# Nanobody candidates against a STAS domain-containing protein from Pseudoalteromonas

## Sequences and binding site

The binder is a nanobody of 112 residues. The target sequence may be a single domain of the full protein. Both chains are numbered sequentially from their first residue.

Target, STAS domain-containing protein: MIGHGKISCTWQSNILHLNVFGPFNVIGVKSAFEELKKQATICSQDTWYRIDVIDEQTLGCPEVMKIIGQTYVWSLENNCQMIAIVCANRVQLSLLNAFIEKSGLNIRAFTNQEEAIATLHNLSTQRG

Starting binder, the first template: EVQLVESGGGLVQAGGSLRLSCVASGITSSGRILAWYRQPPGNERDWVATIDNGDGVYADSVKGRFTVSRDNAKNTLYLQMNSLEPEDTATYYCWDFILYIWGQGTLVTVSS

Backbone model:
């Protein structure tokens, strides 16, 4: 079974930018999770922030969605201070808001990438 | 206890149309987010379309050919499938993102 879906990762200061290209299968999302861990380990800073810009096809099966949730938990347990997720459509926003409310995780949903970046940038410089 | 039951599957010739239904029983829902997935023979379950209270969103492979809709009075989710291709052959499942439940599936076979 071949993995589907991919991420690209870029650091800007202590903010890790993920561009997310769905759809994912389980193999693909597990591979993306390993890449995320690798990129987070390369960062030498004590704390970091994460922003995911997801495309319209980033809706996998429930098992994929569970693993995506695990990536959020892993990040927040490994010195990530907040995750911003830029949704491509209203359905993704609805799903993410329901997840955020239920989990209580330090995640915020956005529909505008510039707003998400500005939010994280402001937070990252408050203690600087 | 909420159950989702799909129906409307069957054998259809390429280029044809089919409408699937997914009826929810025992539900008191508002704000439901419902989806169609499909599992081609020997493959993983793939996303097809999702709908909340507004318009649906679609996988690229079905855009322009499939339309998801709902009738809240009947607690029914629909998938209108037009211009069917052999690659659309799969068991189609409905999914409720709020309750995290699957339907039992309905088989669609598209012959050449």
């Amino acid at each position: 079974m071949i993995g589907h879906g991919k991420i690209s990762c870029t650091w800007q200061s202590n903010i890790l930018h993920l561009n997310v290209f769905g759809p994912f299968n389980v193999i693909g999302v597990k591979s993306a999770f390993e890449e995320l861990k690798k990129q987070a380990t390369i960062c030498s800073q004590d704390t970091w922030y994460r922003i995911d810009v997801i495309d319209e096809q980033t809706l996998g099966c429930p098992e994929v969605m569970k693993i995506i949730g695990q990536t959020y938990v892993w990040s927040l347990e490994n010195n990530c201070q907040m995750i911003a997720i830029v949704c491509a459509n209203r359905v993704q926003l609805s799903l993410l808001n329901a997840f955020i409310e239920k989990s209580g995780l330090n995640i915020r949903a956005f529909t505008n990438q510039e707003e998400a970046i500005a939010t994280l940038h402001n937070l990252s410089t408050q203690r600087g | 206890e909420v159950q989702l039951v799909e129906s409307g599957g069957g054998l259809v010739q390429a280029g044809g149309s089919l409408r699937l239904s997914c009826v929810a029983s025992g539900i008191t829902s508002s704000g439901r987010i419902l989806a169609w997935y499909r599992q081609p023979p020997g493959n993983e379950r793939d996303w097809v379309a999702t709908i909340d209270n507004g318009d649906g969103v679609y996988a690229d492979s079905v855009k322009g050919r499939f339309t998801v809709s709902r009738d809240n009075a009947k607690n029914t989710l629909y998938l209108q499938m037009n211009s069917l291709e052999p690659e659309d052959t799969a068991t189609y499942y409905c999914w409720d993102f709020i309750l995290y439940i699957w339907g039992q599936g309905t088989l669609v076979t598209v012959s050449s």

Every structure here is a computed model, and every ranking is inferred from such models; nothing has been measured.

The site on the target combines helix and loop residues. Val26, Pro62, Met65, Val91 and Leu95 offer nonpolar surface, and Leu59 and Cys61 lie in the adjoining loop. Polar and charged groups surround them: Asn25, Glu56, Gln57, Asn89, Arg90, Ser94 and Lys102.

In the starting model, the binder's Ile33 (CDR1) covers target Ser94 and Leu95. From CDR2, Thr50 and Val57 lie against Val91, and Asp52 pairs with Arg90. From CDR3, Trp95 meets Pro62 and Phe97 meets Leu95. Among framework residues, Tyr37 and Asp60 hydrogen-bond to Gly60 and Gln57, and Lys63 forms a salt bridge with Glu56.

Each candidate below carries one mutation and is compared with the current template.

## 1. Asp55Asn

Binder Asp55, in CDR2, lies at the edge of the interface, where it only grazes target Arg90 and Val91. The mutation keeps the side chain's size but removes its negative charge.

Note: Asp55Asn is expected to weaken the complex with the target by a large margin. The template is unchanged. The model gives no reliable placement for this candidate, so new contacts cannot be read. Losing a negative charge near Arg90 is a plausible reason.

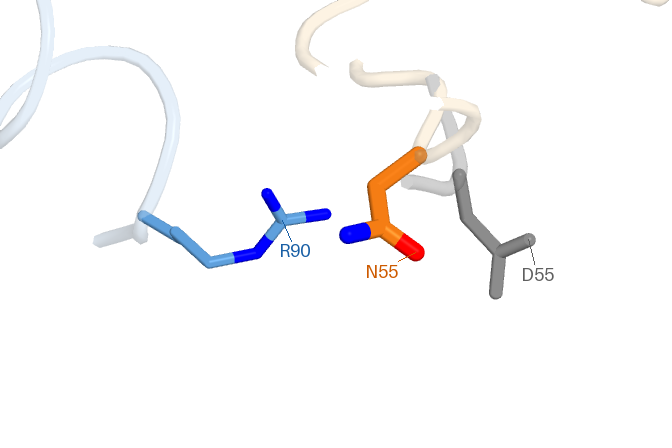
Close-up of Asp55Asn laid onto the earlier design's pose, with target Arg90; the old side chain is gray, the new one orange and the target residue blue. Dashes in these pictures mark polar contacts in a single prediction; the description keeps to bonds found in a majority of the models.

## 2. Asp52Arg

Asp52, also in CDR2, forms a salt bridge with target Arg90 and a hydrogen bond with Ser94. The mutation replaces the acid with a long, positively charged side chain.

The predicted affinity conferred by Asp52Arg trails that of the running best by a wide margin, and the template stays. Again the binder cannot be placed with confidence. The probable cause is charge: arginine would face Arg90 with a like charge instead of an opposite one.

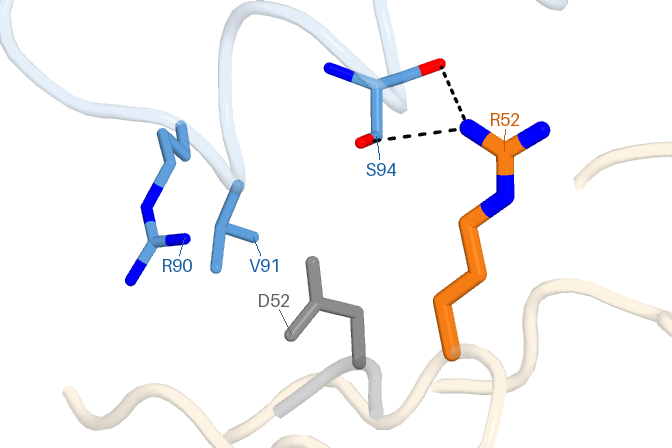
Close-up of Asp52Arg, with target Arg90, Val91 and Ser94.

## 3. Ile98Asn

Ile98 sits in CDR3 but makes no steady contact with the target. The mutation exchanges a nonpolar side chain for a polar one.

Provided Ile98Asn is present, the binder's hold on the target is predicted to tighten, and this candidate becomes the template. Asn98 makes no steady target contact either. Elsewhere, binder Glu44 gains a hydrogen bond to target Asn25, while Asp52 loses its salt bridge with Arg90 and keeps its hydrogen bond to Ser94. These mixed changes do not explain the gain.

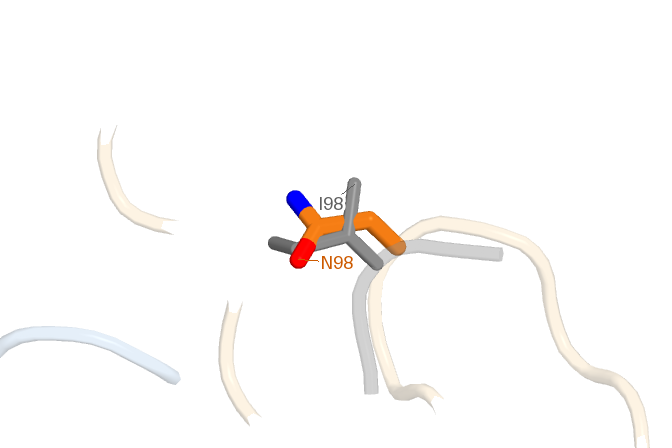
Close-up of Ile98Asn; no target residue is close enough to be drawn.

## 4. Thr50Gln

Thr50, in CDR2, rests against target Val91. The mutation introduces a longer side chain that ends in a polar amide.

Note: Thr50Gln is expected to weaken the complex with the target severely, so the Ile98Asn design remains the template. No dependable pose emerges from which to read contacts. A likely reason is that glutamine is too large and too polar for a place beside a nonpolar valine.

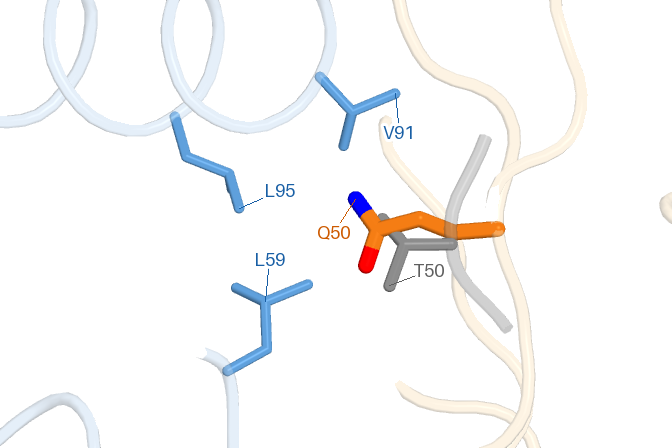
Close-up of Thr50Gln laid onto the earlier design's pose, with target Leu59, Val91 and Leu95.

## 5. Phe97Pro

Phe97, in CDR3, lies against target Leu95. Proline is smaller, has no aromatic ring and restricts the backbone.

The predicted affinity conferred by Phe97Pro falls far short of that of the running best, and the template is retained. The modelled complex is too uncertain to show what Pro97 touches. Loss of the broad aromatic surface next to Leu95 probably contributes.

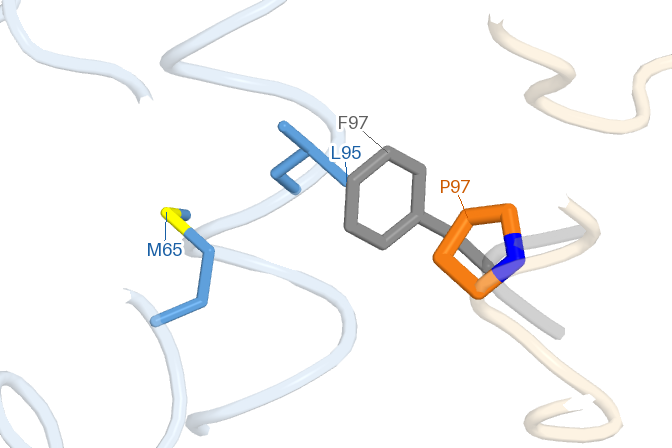
Close-up of Phe97Pro laid onto the earlier design's pose, with target Met65 and Leu95.

## 6. Asp55Leu

In the current template, Asp55 makes only slight contact with target Val91. This mutation removes its charge, as Asp55Asn does, but substitutes a nonpolar side chain.

Provided Asp55Leu is present, the binder's hold on the target is predicted to loosen greatly. The template does not change. The model does not commit to a binding pose. Leucine might have been thought to suit Val91, yet the outcome matches that of asparagine, which suggests that the negative charge near Arg90 matters more.

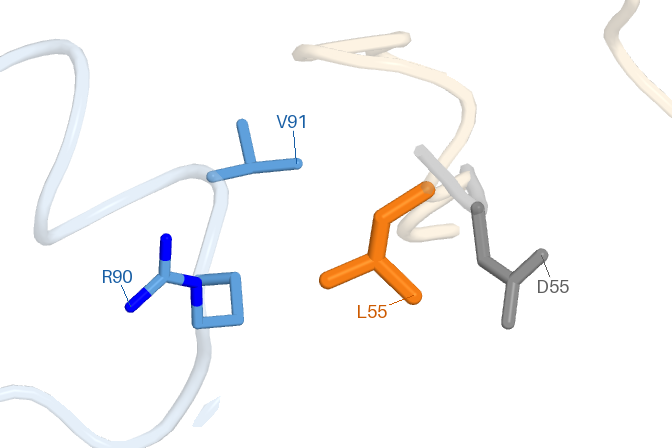
Close-up of Asp55Leu laid onto the earlier design's pose, with target Arg90 and Val91.

## 7. Ile33Leu

Ile33, in CDR1, covers target Ser94 and Leu95. Leucine has the same atoms and the same nonpolar character, but branches at a different point.

Note: Ile33Leu is expected to weaken the complex with the target by a large margin, and the template stays in place. The candidate's pose cannot be trusted, so its contacts remain unknown. Only side-chain shape distinguishes the two residues. A sensitivity to shape is possible, but the contacts do not demonstrate it.

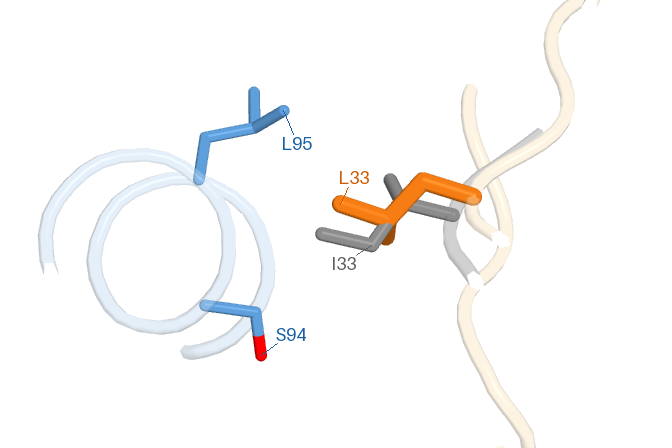
Close-up of Ile33Leu, with target Ser94 and Leu95.

## 8. Asp52Lys

In the template, Asp52 hydrogen-bonds to target Ser94. The mutation again puts a positive charge at this position, now on lysine.

The predicted affinity conferred by Asp52Lys trails that of the running best by a wide margin, so the template is kept. The modelled pose shifts, Lys52 finds no steady contact, and Glu44 loses its hydrogen bond to target Asn25. As with arginine, repulsion from nearby Arg90 is the likely reason.

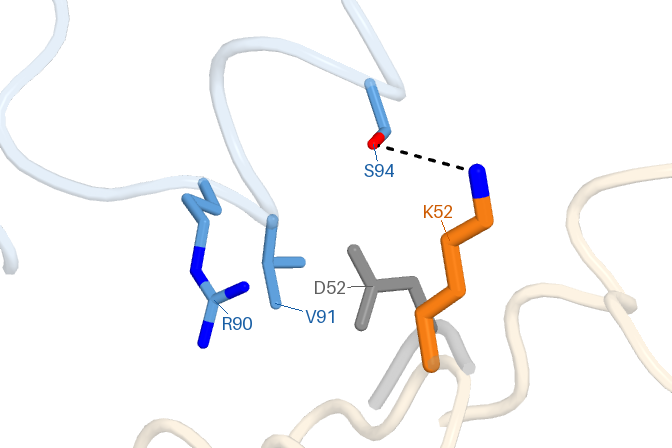
Close-up of Asp52Lys, with target Arg90, Val91 and Ser94.

## 9. Val57Ala

Val57, at the end of CDR2, packs against target Asn89 and Val91. Alanine is also nonpolar but smaller.

Provided Val57Ala is present in this template, the binder's hold on the target is predicted to loosen greatly. The template is unchanged. The pose moves, Ala57 has no steady contact, and Trp47 no longer packs against target Gln57. The reduced nonpolar surface may leave this template, with Phe97, less well anchored.

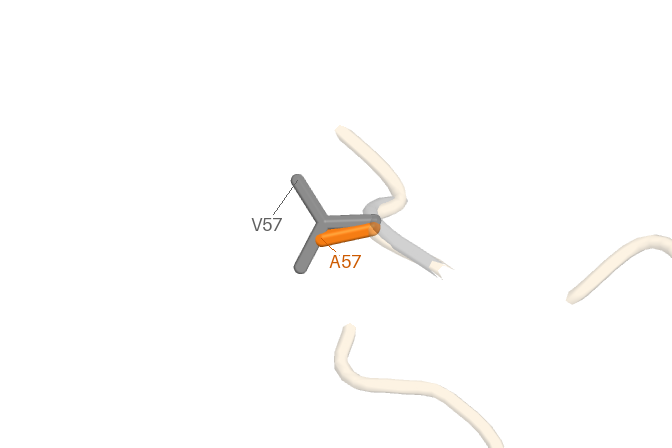
Close-up of Val57Ala, with the old binder laid onto the new pose; no target residue is close enough to be drawn.

## 10. Tyr58Phe

Tyr58, in CDR2, hydrogen-bonds to target Gln57 through its own backbone. The mutation removes only the side chain's hydroxyl group.

Note: Tyr58Phe is expected to leave the complex with the target about as strong as before, and the template is not replaced. Phe58 keeps the backbone hydrogen bond, and Asp52 regains its salt bridge with Arg90. The unchanged ranking is reasonable, since the contact at position 58 does not depend on the lost hydroxyl.

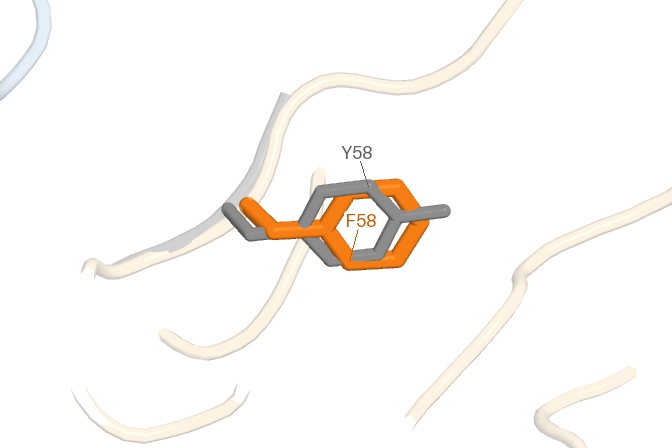
Close-up of Tyr58Phe; no target residue is close enough to be drawn.

## 11. Val57Tyr

Val57 still packs against target Asn89 and Val91 in the template. Here it is replaced by a much larger aromatic residue.

The predicted affinity conferred by Val57Tyr trails that of the running best, and the template stands. Tyr57 keeps both contacts, but the surroundings change. Ile33 no longer packs against Ser94, Lys63 loses its salt bridge with Glu56, and Glu44 turns from Asn25 to Val26. The added bulk may disturb these neighbours.

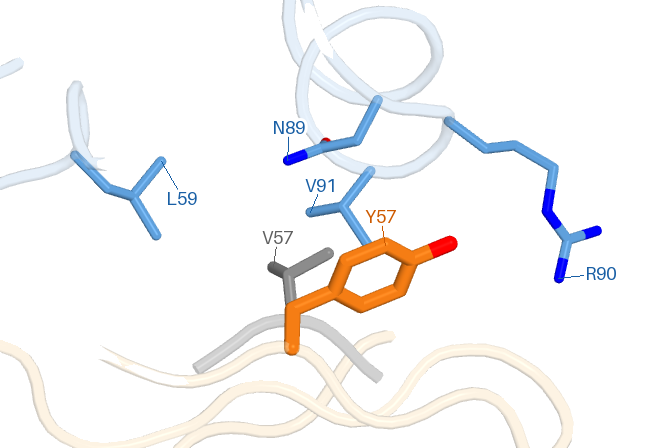
Close-up of Val57Tyr, with target Leu59, Asn89, Arg90 and Val91.

## 12. Trp95Asn

Trp95, in CDR3, packs against target Pro62. The mutation replaces a large aromatic side chain with a small polar one.

Provided Trp95Asn is present, the binder's hold on the target is predicted to loosen greatly, and the template is unchanged. The model offers no credible docking from which to judge Asn95. The likely reason is the loss of the indole's wide nonpolar face against proline.

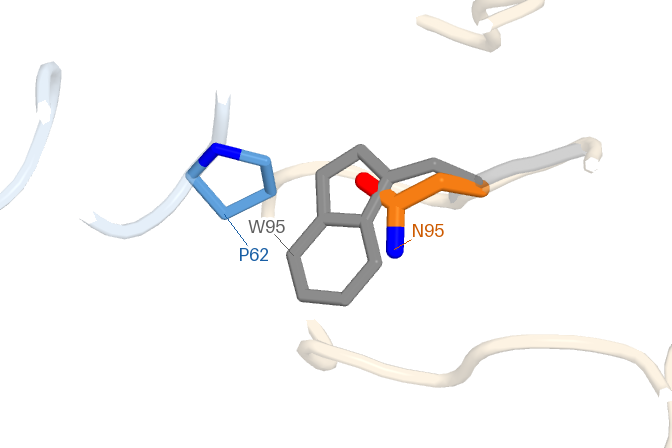
Close-up of Trp95Asn laid onto the earlier design's pose, with target Pro62.

## 13. Phe97Trp

Phe97 packs against target Leu95 alone. Tryptophan keeps the aromatic character and extends the surface.

Note: Phe97Trp is expected to strengthen the complex with the target, and this candidate becomes the template. Trp97 keeps Leu95 and adds packing against Pro62 and Met65. The larger aromatic side chain probably helps by covering more of this nonpolar patch.

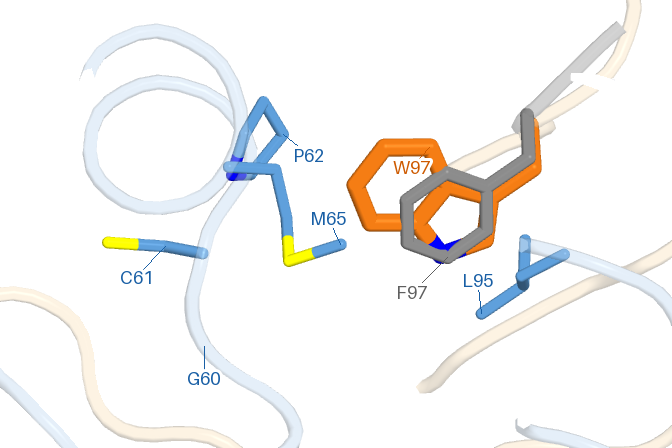
Close-up of Phe97Trp, with target Gly60, Cys61, Pro62, Met65 and Leu95.

## 14. Trp97Arg

Trp97 now spans target Pro62, Met65 and Leu95. The mutation exchanges it for a flexible, positively charged side chain.

The predicted affinity conferred by Trp97Arg is far below that of the running best, and the Trp97 template remains. No pose is firm enough to reveal new contacts. A charged group is a poor match for three nonpolar neighbours, which probably accounts for the loss.

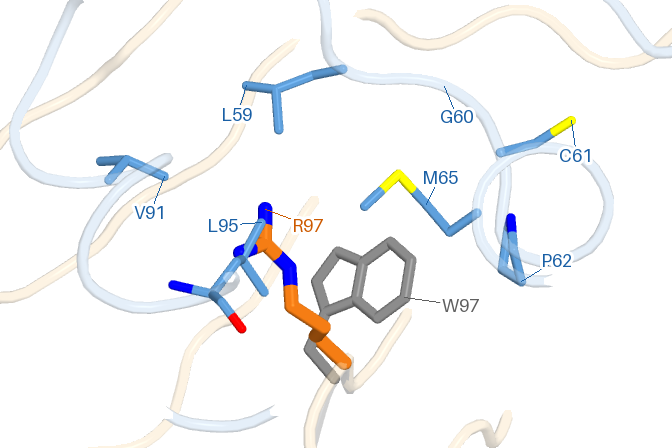
Close-up of Trp97Arg laid onto the earlier design's pose, with target Leu59, Gly60, Cys61, Pro62, Met65, Val91 and Leu95.

## 15. Gly54Ala

Gly54, in CDR2, has no steady target contact. Alanine adds a single methyl group.

Provided Gly54Ala is present, the binder's hold on the target is predicted to stay about the same, and the template is not replaced. Ala54 merely brushes target Arg90. So small a nonpolar addition beside a charged residue would be expected to contribute little.

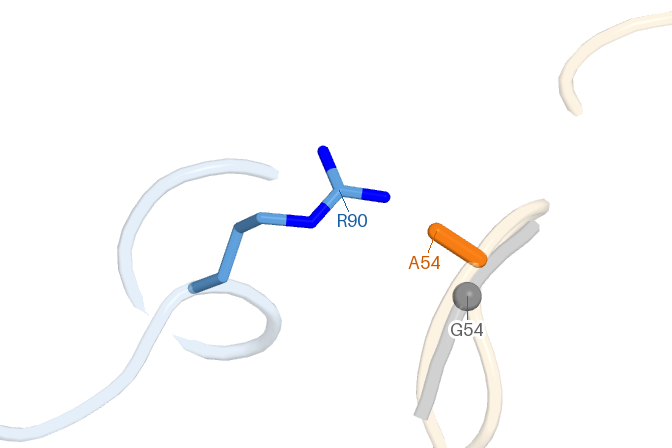
Close-up of Gly54Ala, with target Arg90.

## 16. Val57Ala

This mutation returns, now in the template carrying Trp97. Val57 again packs against target Asn89 and Val91.

Note: Val57Ala is expected to strengthen the complex with the target here, and the candidate becomes the template. Ala57 keeps Val91 but gives up Asn89, while Tyr37 and Trp47 lose packing against Gly60 and Leu59. The contacts do not explain the gain. The two templates differ only at position 97, so the effect of alanine appears to depend on whether Phe or Trp is there.

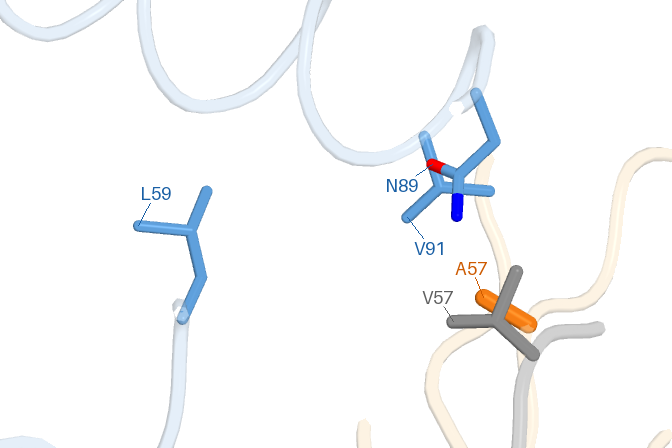
Close-up of Val57Ala, with target Leu59, Asn89 and Val91.

## 17. Ser29Leu

Ser29, in CDR1, makes no steady target contact. The mutation replaces a small polar side chain with a larger nonpolar one.

The predicted affinity conferred by Ser29Leu trails that of the running best, and the template is kept. Leu29 also lacks a steady contact, although Tyr37 and Trp47 regain packing against Gly60 and Leu59. The contacts therefore leave the loss unexplained.

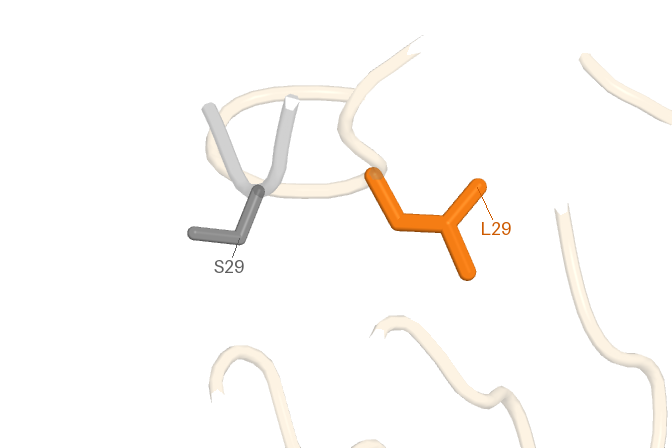
Close-up of Ser29Leu; no target residue is close enough to be drawn.

## 18. Trp95Leu

Trp95 still packs against target Pro62. Leucine keeps the nonpolar character but lacks the aromatic ring.

Provided Trp95Leu is present, the binder's hold on the target is predicted to loosen greatly, and the template is unchanged. Leu95 still packs against Pro62, and Tyr37 gains packing against Gly60. Contact with proline alone is evidently not enough in the model; the smaller, non-aromatic surface is the likely reason.

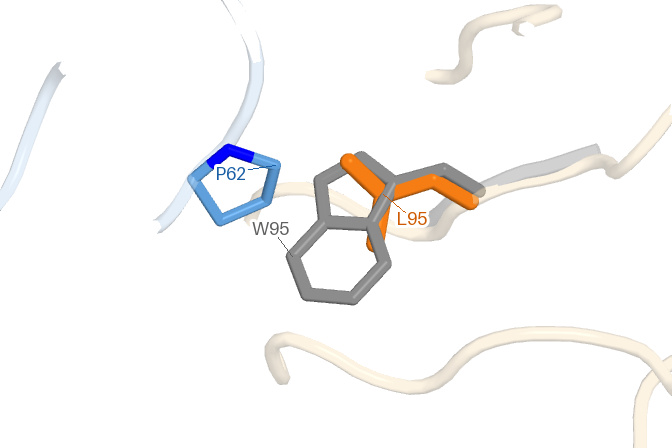
Close-up of Trp95Leu, with target Pro62.

## Final design

The best design overall carries Ile98Asn/Phe97Trp/Val57Ala and is predicted to bind far better than the starting binder. In its model, Asp55 forms a salt bridge with target Arg90, and Asp52 hydrogen-bonds to Ser94.

Final binder: EVQLVESGGGLVQAGGSLRLSCVASGITSSGRILAWYRQPPGNERDWVATIDNGDGAYADSVKGRFTVSRDNAKNTLYLQMNSLEPEDTATYYCWDWNLYIWGQGTLVTVSS

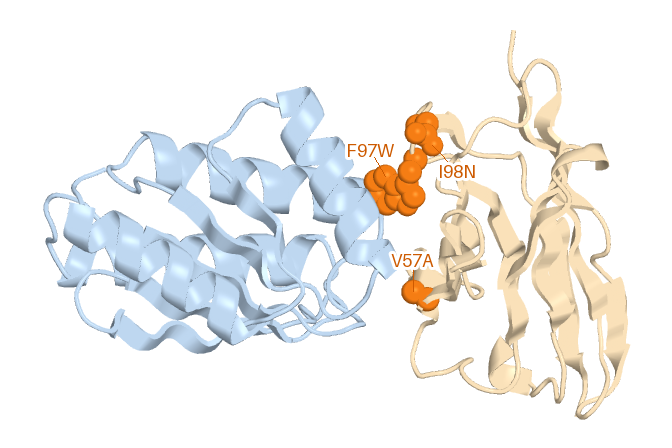
The whole final complex, with the target pale blue, the binder pale orange and the side chains that differ from the start shown as orange spheres.

## What this target wants from a binder

The predictions favor a broad aromatic surface in CDR3 over the target's Pro62, Met65 and Leu95. At position 97, Trp ranks above Phe, while Pro and Arg rank far below the templates they were tried in. At position 95, Trp is favored over both Asn and Leu, so neither a polar nor a merely nonpolar replacement suffices.

Near target Arg90, the predictions favor acids. Asp55 outranks Asn and Leu, and Asp52 outranks Arg and Lys. Positive charge at position 52 is best avoided, although the salt bridge from Asp52 itself seems dispensable.

Beside Val91, Leu95 and Ser94, the fit appears strict: Thr50 is favored over Gln, and Ile33 over Leu. Position 57 depends on context. Ala is favored with Trp97 but not with Phe97, and Tyr ranks below Val in the Phe97 template.

Some positions carry less certain lessons. Phe58 and Ala54 are predicted to be roughly neutral. Asn98 is favored over Ile and Ser29 over Leu, though neither position touches the target steadily and the reasons remain open. Tyr37, Glu44, Asp60, Lys63 and Trp102 contact the target in the final model but were never varied; keeping them is a cautious choice, not a tested one.